# Editing a minibinder against a Sneathiella NAD(P)-binding domain-containing protein

The binder covers a surface where a target helix lies beside strands and loops. The helix offers a proline, alanines and a tyrosine for nonpolar contact, with charged residues around them. The target is an NAD(P)-binding domain-containing protein from Sneathiella, possibly a single domain of it, and the binder has 69 residues.

Target sequence: MGVLDGKIVGFVGTDHLGKPLAKRIRTAGAKTYAFHNIPATRYDFAREGISLCESPAEVADKTSGGAIILTHSDQKQLSAMMEGENSFLEHLTSGTLVIDMGAGDPDVSKEYKKAAQEKGAIWISAPISADESKVASGDLEIQASASDNEYTLALPILNCLGKSISRVDN

Starting binder: SRIERLFIRDPETGKDVLLARLTPEEAREIERVIRERGDVEVRTEEAPGEEYTEEDKEDYRELLREIRR

Predicted complex (target, then binder):
């Protein structure tokens, strides 16, 4: 029985770290909906029993009220998924927890957190800087920028990904 | 030129999801290797009027490497 049995977790990735992250979440038992723009990664997700979505917006729709993990390699990729019509942000709904694990500009992250709050959603930053093997083994050290309440909501997910999880103030 | 869409089947829902856009030759190769593995179900359909891009070509190369290990 996995620690995330009965949970729904979404995944939106645009880099190579997303693959091992999503696999750990799926292995922990979550019903996982994922978008990734690389066909090779999409093939691997399907083999692992991860349900493929065709856009970040679809992931947001399928995981309303659950948790969604974002990975990206730069701010431009994050901005592209968050902005515009039929974007991830447009489809984000009340009660959804977004865990942004990409490295990004703190000022831009504050704006996305505010935009998520306006929709009744929660956005936290928990950037990671590690190679694929450390992600795959669950040996990450994760520092989440979150309030106490937000951190408590995110912790079950983060504990599946890292061995040392801590909170810092927003 | 001729393009085929390769779809992979989600076993829980039966929904076909686009995996890649390929030339006919690439589609036959990908189908052959996936069939040898037996892991997932795939199908193709013709996509008349679509343009094949350099990104599609790179995606094919990466996909082939992944399914061959």
């Amino acid at each position: 029985m996995g620690v995330l049995d009965g949970k729904i977790v979404g995944f939106v990735g645009t880099d190579h770290l997303g693959k091992p992250l999503a696999k750990r979440i799926r292995t922990a038992g979550a019903k996982t909906y994922a978008f990734h723009n690389i066909p090779a990664t999409r093939y691997d997700f399907a083999r692992e029993g991860i349900s493929l979505c065709e856009s970040p917006a679809e992931v947001a729709d399928k995981t309303s009220g659950g948790a969604i993990i974002l990975t990206h390699s730069d701010q431009k990729q994050l901005s592209a998924m968050m902005e515009g019509e039929n974007s991830f942000l447009e489809h984000l709904t009340s009660g959804t927890l977004v865990i942004d694990m990409g490295a990004g500009d703190p000022d831009v992250s504050k704006e996305y957190k505010k935009a998520a709050q306006e929709k009744g959603a929660i956005w936290i930053s928990a950037p990671i800087s590690a190679d694929e093997s450390k992600v795959a083994s669950g040996d990450l050290e994760i520092q989440a920028s979150a309030s106490d309440n937000e951190y408590t909501l995110a912790l079950p997910i983060l504990n599946c990904l890292g061995k040392s999880i801590s909170r810092v103030d927003n | 030129s001729r393009i085929e869409r390769l779809f992979i089947r989600d076993p829980e829902t039966g929904k076909d999801v686009l995996l890649a856009r390929l030339t006919p030759e690439e589609a036959r190769e990908i189908e052959r290797v996936i069939r040898e593995r037996g892991d997932v179900e795939v199908r193709t359909e013709e996509a008349p009027g679509e343009e094949y891009t350099e990104e599609d070509k790179e995606d094919y190369r990466e996909l082939l490497r992944e399914i061959r290990r």

The complexes are computer models, and all binding outcomes are predictions drawn from them. Each mutant is built on the current lead, initially the starting binder, and compared with it. Edits always refer to binder residues.

## L19->D, I34->F, V40->E, E66->F

With these four edits, the binder's predicted hold loosens sharply. In the lead, L19 on strand 2 lies against target P39, R42 and Y43. I34 on helix 1 and loop residue V40 also touch that tyrosine, while E66 on helix 2 forms a salt bridge with target K19. The mutant has no reliable placement, possibly because two carboxylates replace nonpolar contacts.

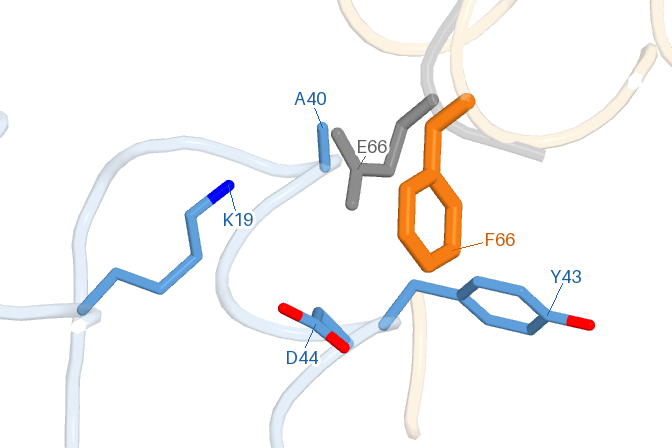
E66->F near target K19, A40, Y43 and D44, with the old side chain gray, the new one orange and target residues blue. Here and below, any dashes link polar atoms that lie close in one sampled model; the text follows the consensus of the predictions, so the two can differ.

## I8->V, P48->S, I67->L

This mutant's predicted binding parallels the current lead's. V8 on strand 1 still meets target A46, and L67 on helix 2 still meets target Y43, so similar aliphatic residues appear interchangeable here. Loop position 48 has no stable contact either way. Target R47 switches its salt bridge from binder D39 to E66.

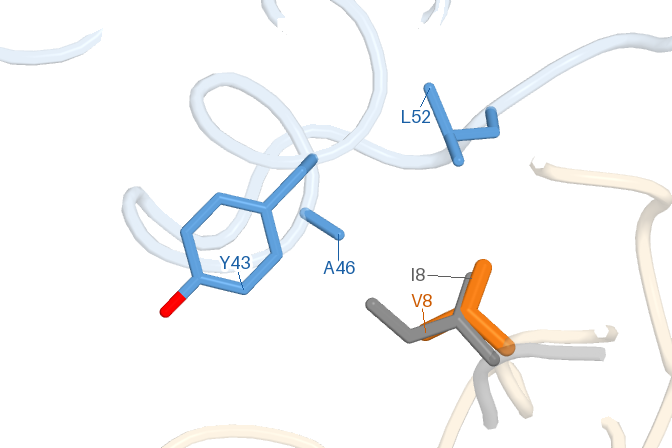
I8->V with target Y43, A46 and L52.

## L19->M, L63->M, I67->K

Predicted affinity with these edits falls far below the current lead's, and the binder's position becomes uncertain. All three original side chains touch target Y43, with L63 doing so from helix 2. Flexible methionines and a charged lysine may enclose the ring less well.

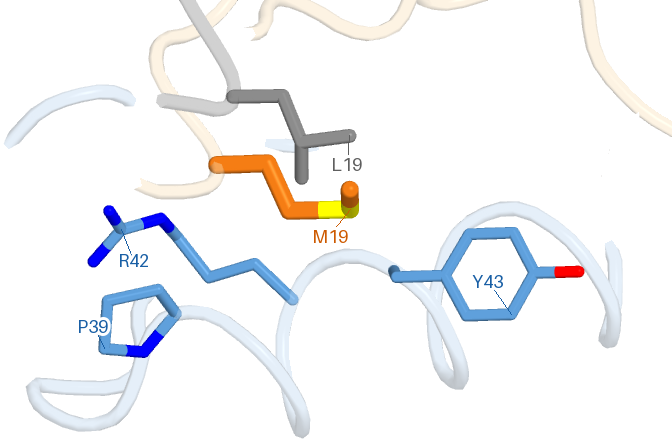
L19->M with target P39, R42 and Y43.

## L18->Y, L19->F, L63->M

For this mutant, modelled binding deteriorates greatly. The backbone hydrogen bond to target R42 moves along strand 2 from binder position 18 to F19, which retains the leucine's partners. M63 leaves target Y43 and only grazes P39 and A40. The aromatic pair may shift the strand, though the contacts only partly explain so large a drop.

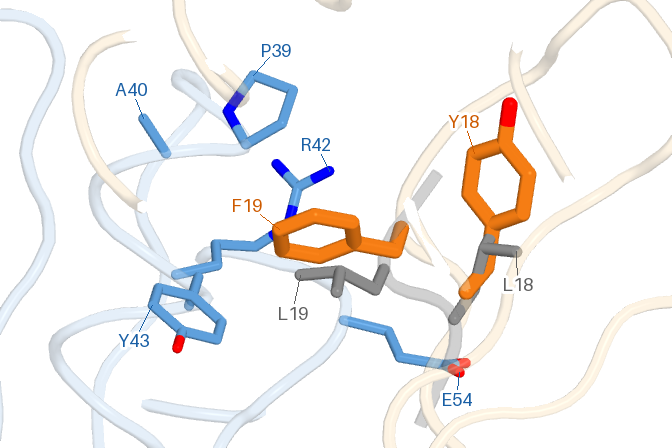
L19->F and L18->Y with target P39, R42, Y43 and E54.

## V17->L, L18->I, A20->M

With these strand 2 edits, the predicted hold is essentially unchanged. L17 still rests against target L52 and E54, and M20 against target P39. I18 loses the backbone hydrogen bond to target R42, and binder L19 slips off target Y43, while binder L63 gains target A40. Some rearrangement seems tolerable.

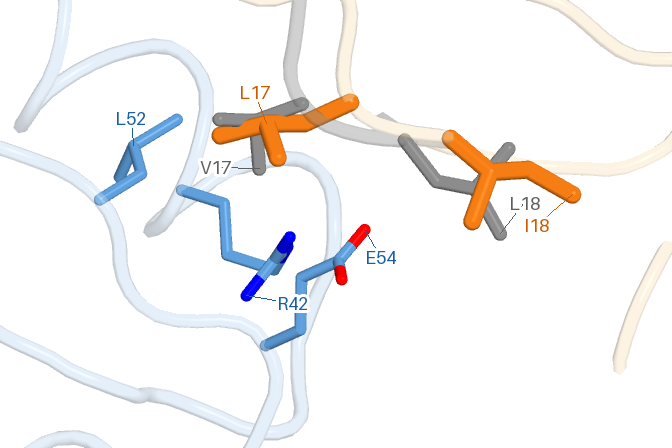
V17->L and L18->I with target R42, L52 and E54.

## A20->M, V40->M, E62->M, L63->A

This mutant is predicted to match the current lead. The longer M40 adds target A46 to its contacts with Y43 and R47, while the shorter A63 trades target Y43 for A40. M20 keeps target P39, and position 62 on helix 2 remains peripheral. Gains and losses may cancel: binder D10 acquires a hydrogen bond, while L18 and R37 each lose one.

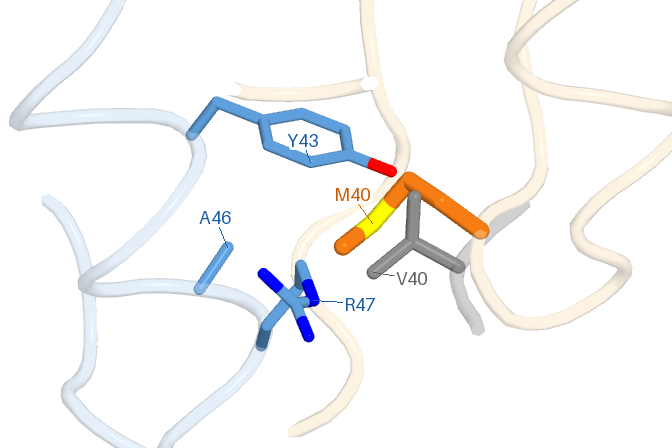
V40->M with target Y43, A46 and R47.

## I8->D, E12->Y, D39->E, D59->N

Computed affinity with these edits declines steeply, and no dependable arrangement emerges. In the lead, loop residues E12 and D39 form salt bridges with target K31 and R47, and D59 on helix 2 touches target P39. Tyrosine cannot form a salt bridge, and D8 puts charge where isoleucine met target A46. Either could contribute.

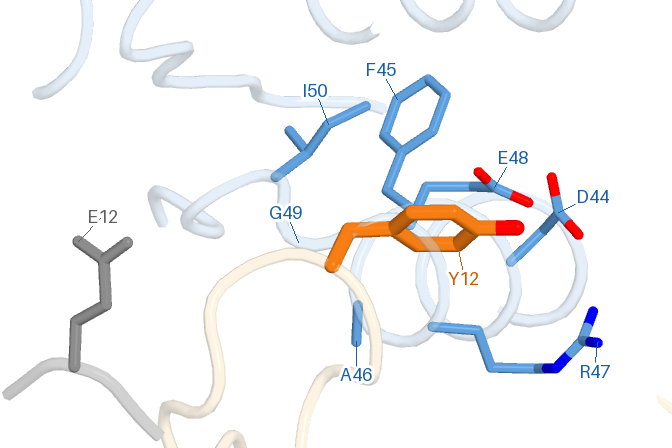
E12->Y overlaid on the earlier design's pose, with target D44 through I50.

## K15->R, R37->K, I67->V

For this mutant, modelled binding improves. On strand 2, K15 pairs with target E58 alone, whereas R15 reaches both E54 and E58, despite target K62 nearby. Arginine's broad guanidinium group plausibly suits two carboxylates. K37 on helix 1 gives up a hydrogen bond to target Y43, and V67 still touches that ring. No edit is isolated, and all three carry forward into the new lead.

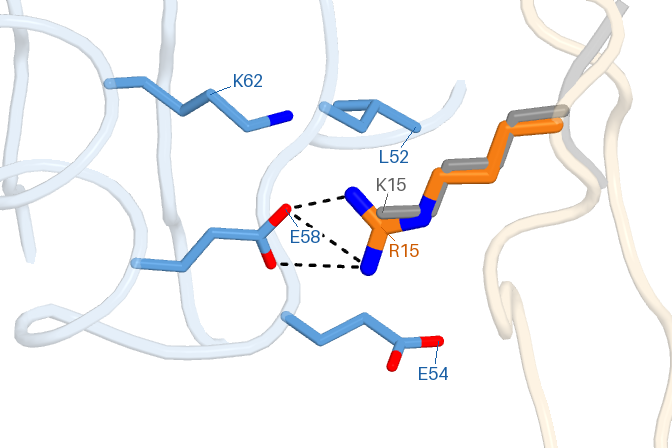
K15->R with target L52, E54, E58 and K62.

## R2->K, E4->T, P11->A, V17->I

With these edits, the predicted hold tightens. I17 keeps the valine's partners, target L52 and E54, and the other three positions make no lasting contact. Binder E12 gains a hydrogen bond to target Y33 and rests against Y33 and S51. Removing the neighboring proline may let its loop settle, but this is untested alone. All four edits join the current lead.

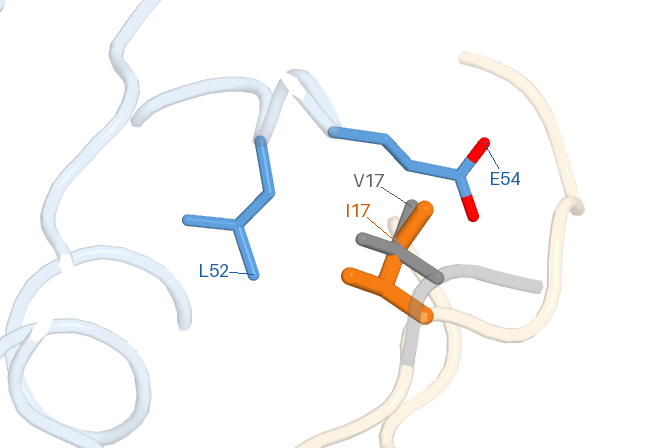
V17->I with target L52 and E54.

## I8->Y, D16->S, D39->L, E66->L

This mutant is predicted to underperform the current lead by a wide margin. L39 and L66 stay in contact but forfeit salt bridges to target R47 and K19. Y8 trades target Y43 for L52, and binder D10 on strand 1 loses its hydrogen bonds to target S51 and the L52 backbone. Position 16 on strand 2 remains marginal. Nonpolar contact seems a poor substitute for these polar pairings.

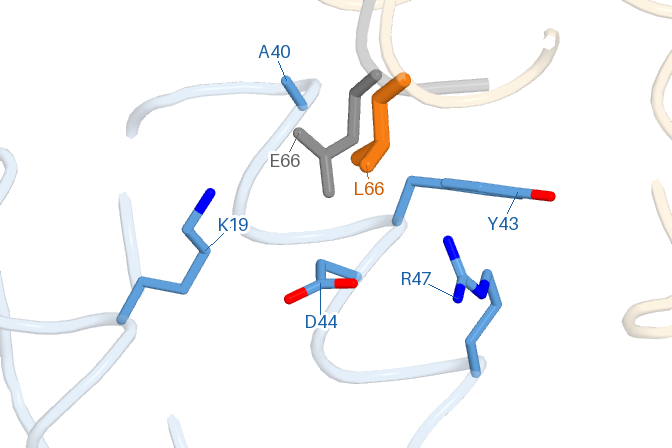
E66->L with target K19, A40, Y43, D44 and R47.

## I17->F, I34->W, E62->Y

Predicted affinity with these edits declines, although contacts spread. F17 additionally reaches target R42 and C53, W34 keeps target Y43, and Y62 hydrogen-bonds to target D44. Meanwhile binder D10 lets go of target S51. The larger rings may disturb the existing fit.

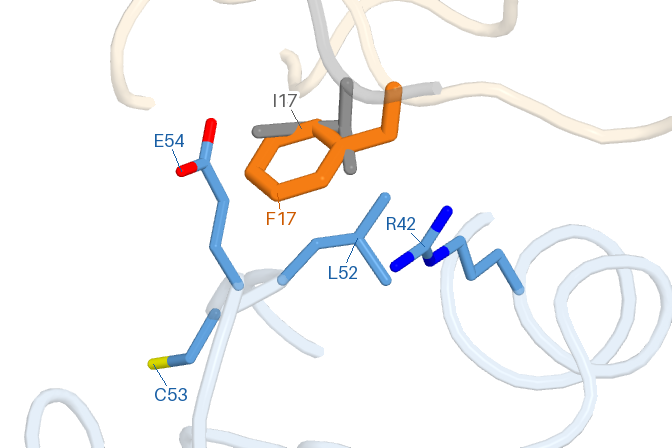
I17->F with target R42, L52, C53 and E54.

## E12->W, L19->Q, K37->W, E62->Q

For this mutant, computed binding deteriorates severely, leaving its placement unresolved. Tryptophan cannot reproduce E12's salt bridge to target K31, and glutamine brings a polar amide to L19's site beside target P39 and Y43. These seem likelier causes than the edits at the lightly engaged positions 37 and 62.

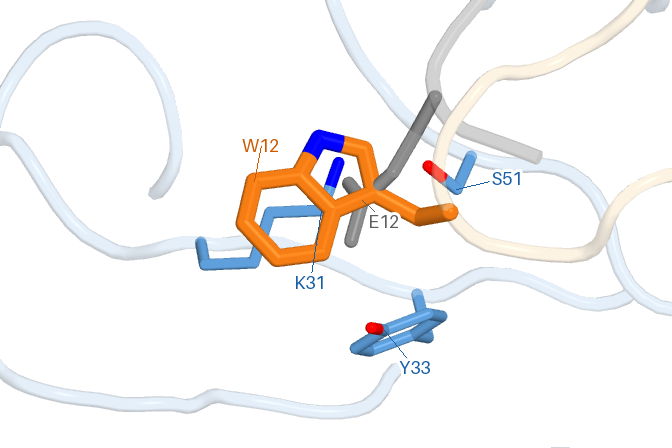
E12->W with target K31, Y33 and S51.

## E12->L, D16->N, L19->F, E66->Y

With these edits, the predicted hold loosens greatly. L12 disengages from target K31, Y33 and S51, and F19 retains only target R42. Y66 replaces the salt bridge to target K19 with a hydrogen bond, while N16 stays peripheral. Binder R15 also loses target E54, so the cost is probably spread across the interface.

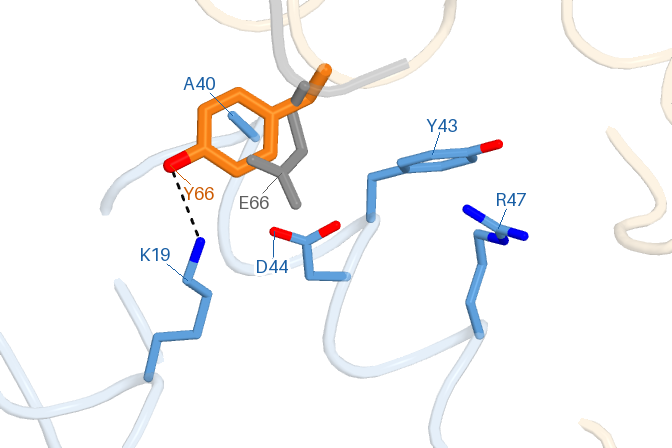
E66->Y with target K19, A40, Y43, D44 and R47.

## E12->A, R15->M, L19->F, D59->E

This mutant's modelled binding falls far short of the current lead's. A12 and M15 are uncharged, and the salt bridges to target K31, E54 and E58 vanish. F19 loses target P39 and its backbone hydrogen bond to R42, while E59 keeps target P39. The missing charge pairs are a plausible cause, though F19 may share responsibility.

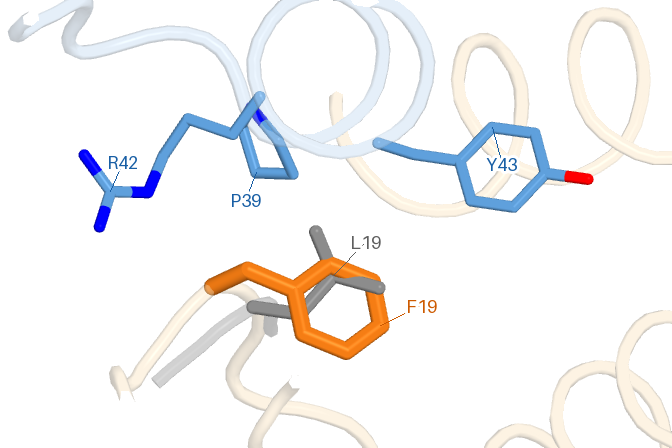
L19->F with target P39, R42 and Y43.

## L18->F, L19->D, E62->W

Predicted affinity with these edits drops sharply, with no trustworthy binding geometry. Both leucines make backbone hydrogen bonds to target R42 in the lead, whereas E62 hardly reaches the target. Aspartate at 19 again accompanies a large loss, consistent with charge being unwelcome against target P39 and Y43.

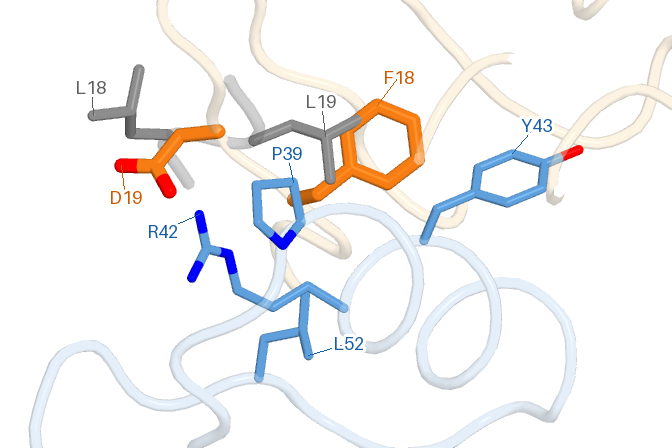
L19->D and L18->F overlaid on the earlier design's pose, with target P39, R42, Y43 and L52.

## D10->I, R15->Y, E66->I

For this mutant, binding is expected to deteriorate substantially. I10 touches target L52 but cannot make the aspartate's side-chain hydrogen bonds. Y15 loses both target glutamates, I66 loses target K19, and binder E12 leaves target Y33 and S51. Polar anchoring appears to weaken at both ends of the site.

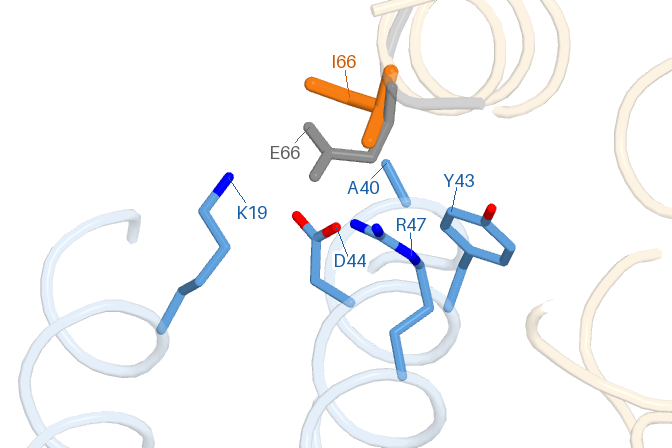
E66->I with target K19, A40, Y43, D44 and R47.

## I17->L, A20->P, I34->A, K37->M

With these edits, the predicted hold loosens drastically and the binding mode is indeterminate. L17 appeared harmless earlier, and K37 only places a positive charge near target R47. More suspect are P20, which may distort strand 2 beside target P39, and A34, probably too short to reach target Y43.

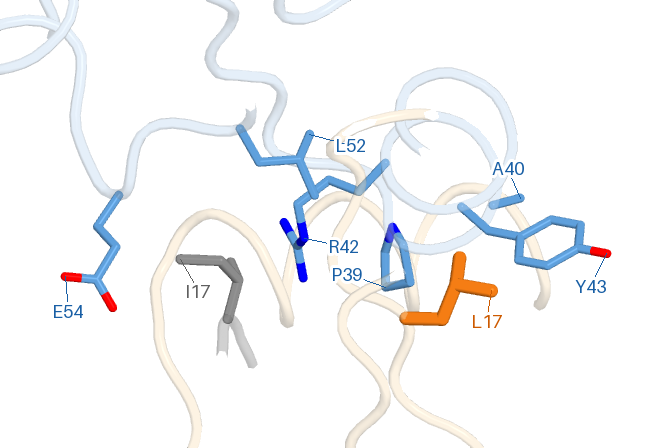
I17->L overlaid on the earlier design's pose, with target P39, R42, Y43, L52 and E54.

## T13->I, R15->Y, D59->A, E66->D

This mutant is predicted to trail the current lead badly. Loop residue I13 gains contact with target Y33 and S51, and A59 keeps target P39. Y15, however, offers a hydrogen bond to target E58 in place of two salt bridges. D66 keeps its charge yet loses target K19 and Y43 while staying near target D44, suggesting that reach matters too.

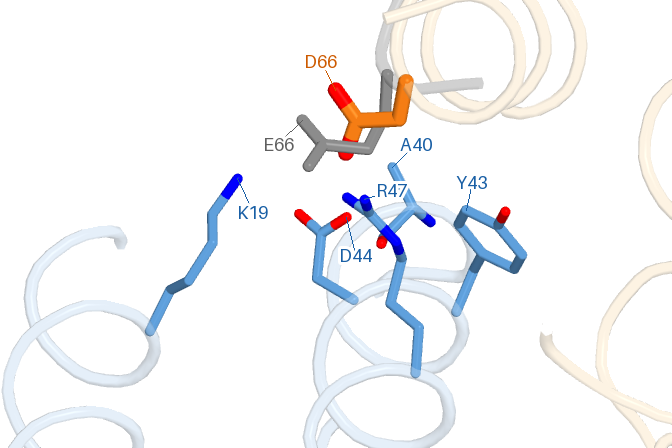
E66->D with target K19, A40, Y43, D44 and R47.

## E12->M, I34->K, K37->W, R69->N

Computed affinity with these edits declines from the current lead. M12 lies against target K31, Y33 and S51 without the salt bridge or hydrogen bond. K34 leaves target Y43, although W37 now reaches it. Removing positive charges near target R47 and, at the binder's C-terminus, near target K19 apparently does not compensate.

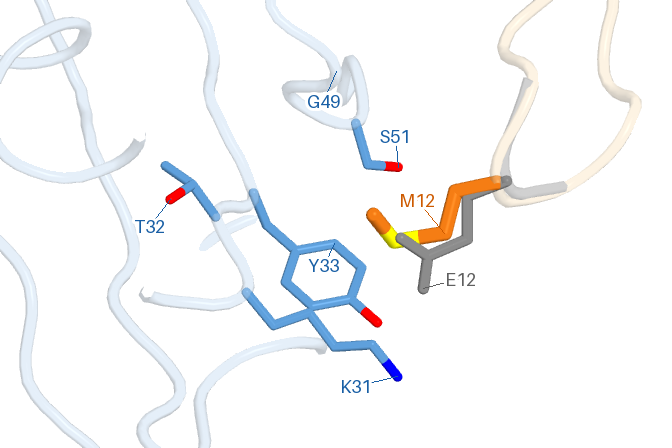
E12->M with target K31, Y33, G49 and S51.

## What this target wants from a binder

The best design carries R2->K, E4->T, P11->A, K15->R, V17->I, R37->K and I67->V. Its modelled interface is confident, and its predicted binding is far better than the starting binder's.

Final binder: SKITRLFIRDAETGRDILLARLTPEEAREIERVIREKGDVEVRTEEAPGEEYTEEDKEDYRELLREVRR

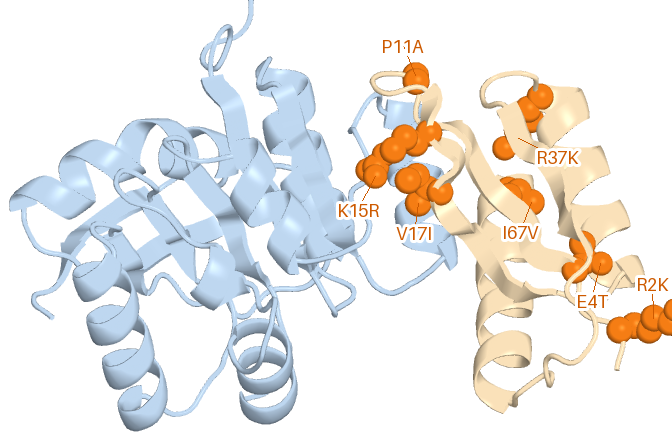
The whole final complex, with the target pale blue, the binder pale orange and side chains that differ from the start as orange spheres.

The predictions favor an aliphatic cluster around target P39, Y43 and A46, supplied by binder I8, L19, I34, V40, L63 and V67. L19 appears especially sensitive, since every mutant replacing it is predicted to bind far worse. Binder positions 18 and 19 add backbone hydrogen bonds to target R42, and a medium aliphatic residue at 17 suits target L52.

Around that cluster, the models favor matched polar side chains on the binder: D10 for target S51 and the L52 backbone, E12 for target K31 and Y33, R15 for target E54 and E58, D39 for target R47, and a full-length glutamate at 66 for target K19.

They disfavor charge within the cluster, aromatic rings or proline along strand 2, and trading salt bridges for nonpolar bulk. Because every mutant combines several edits, these residue preferences remain inferences.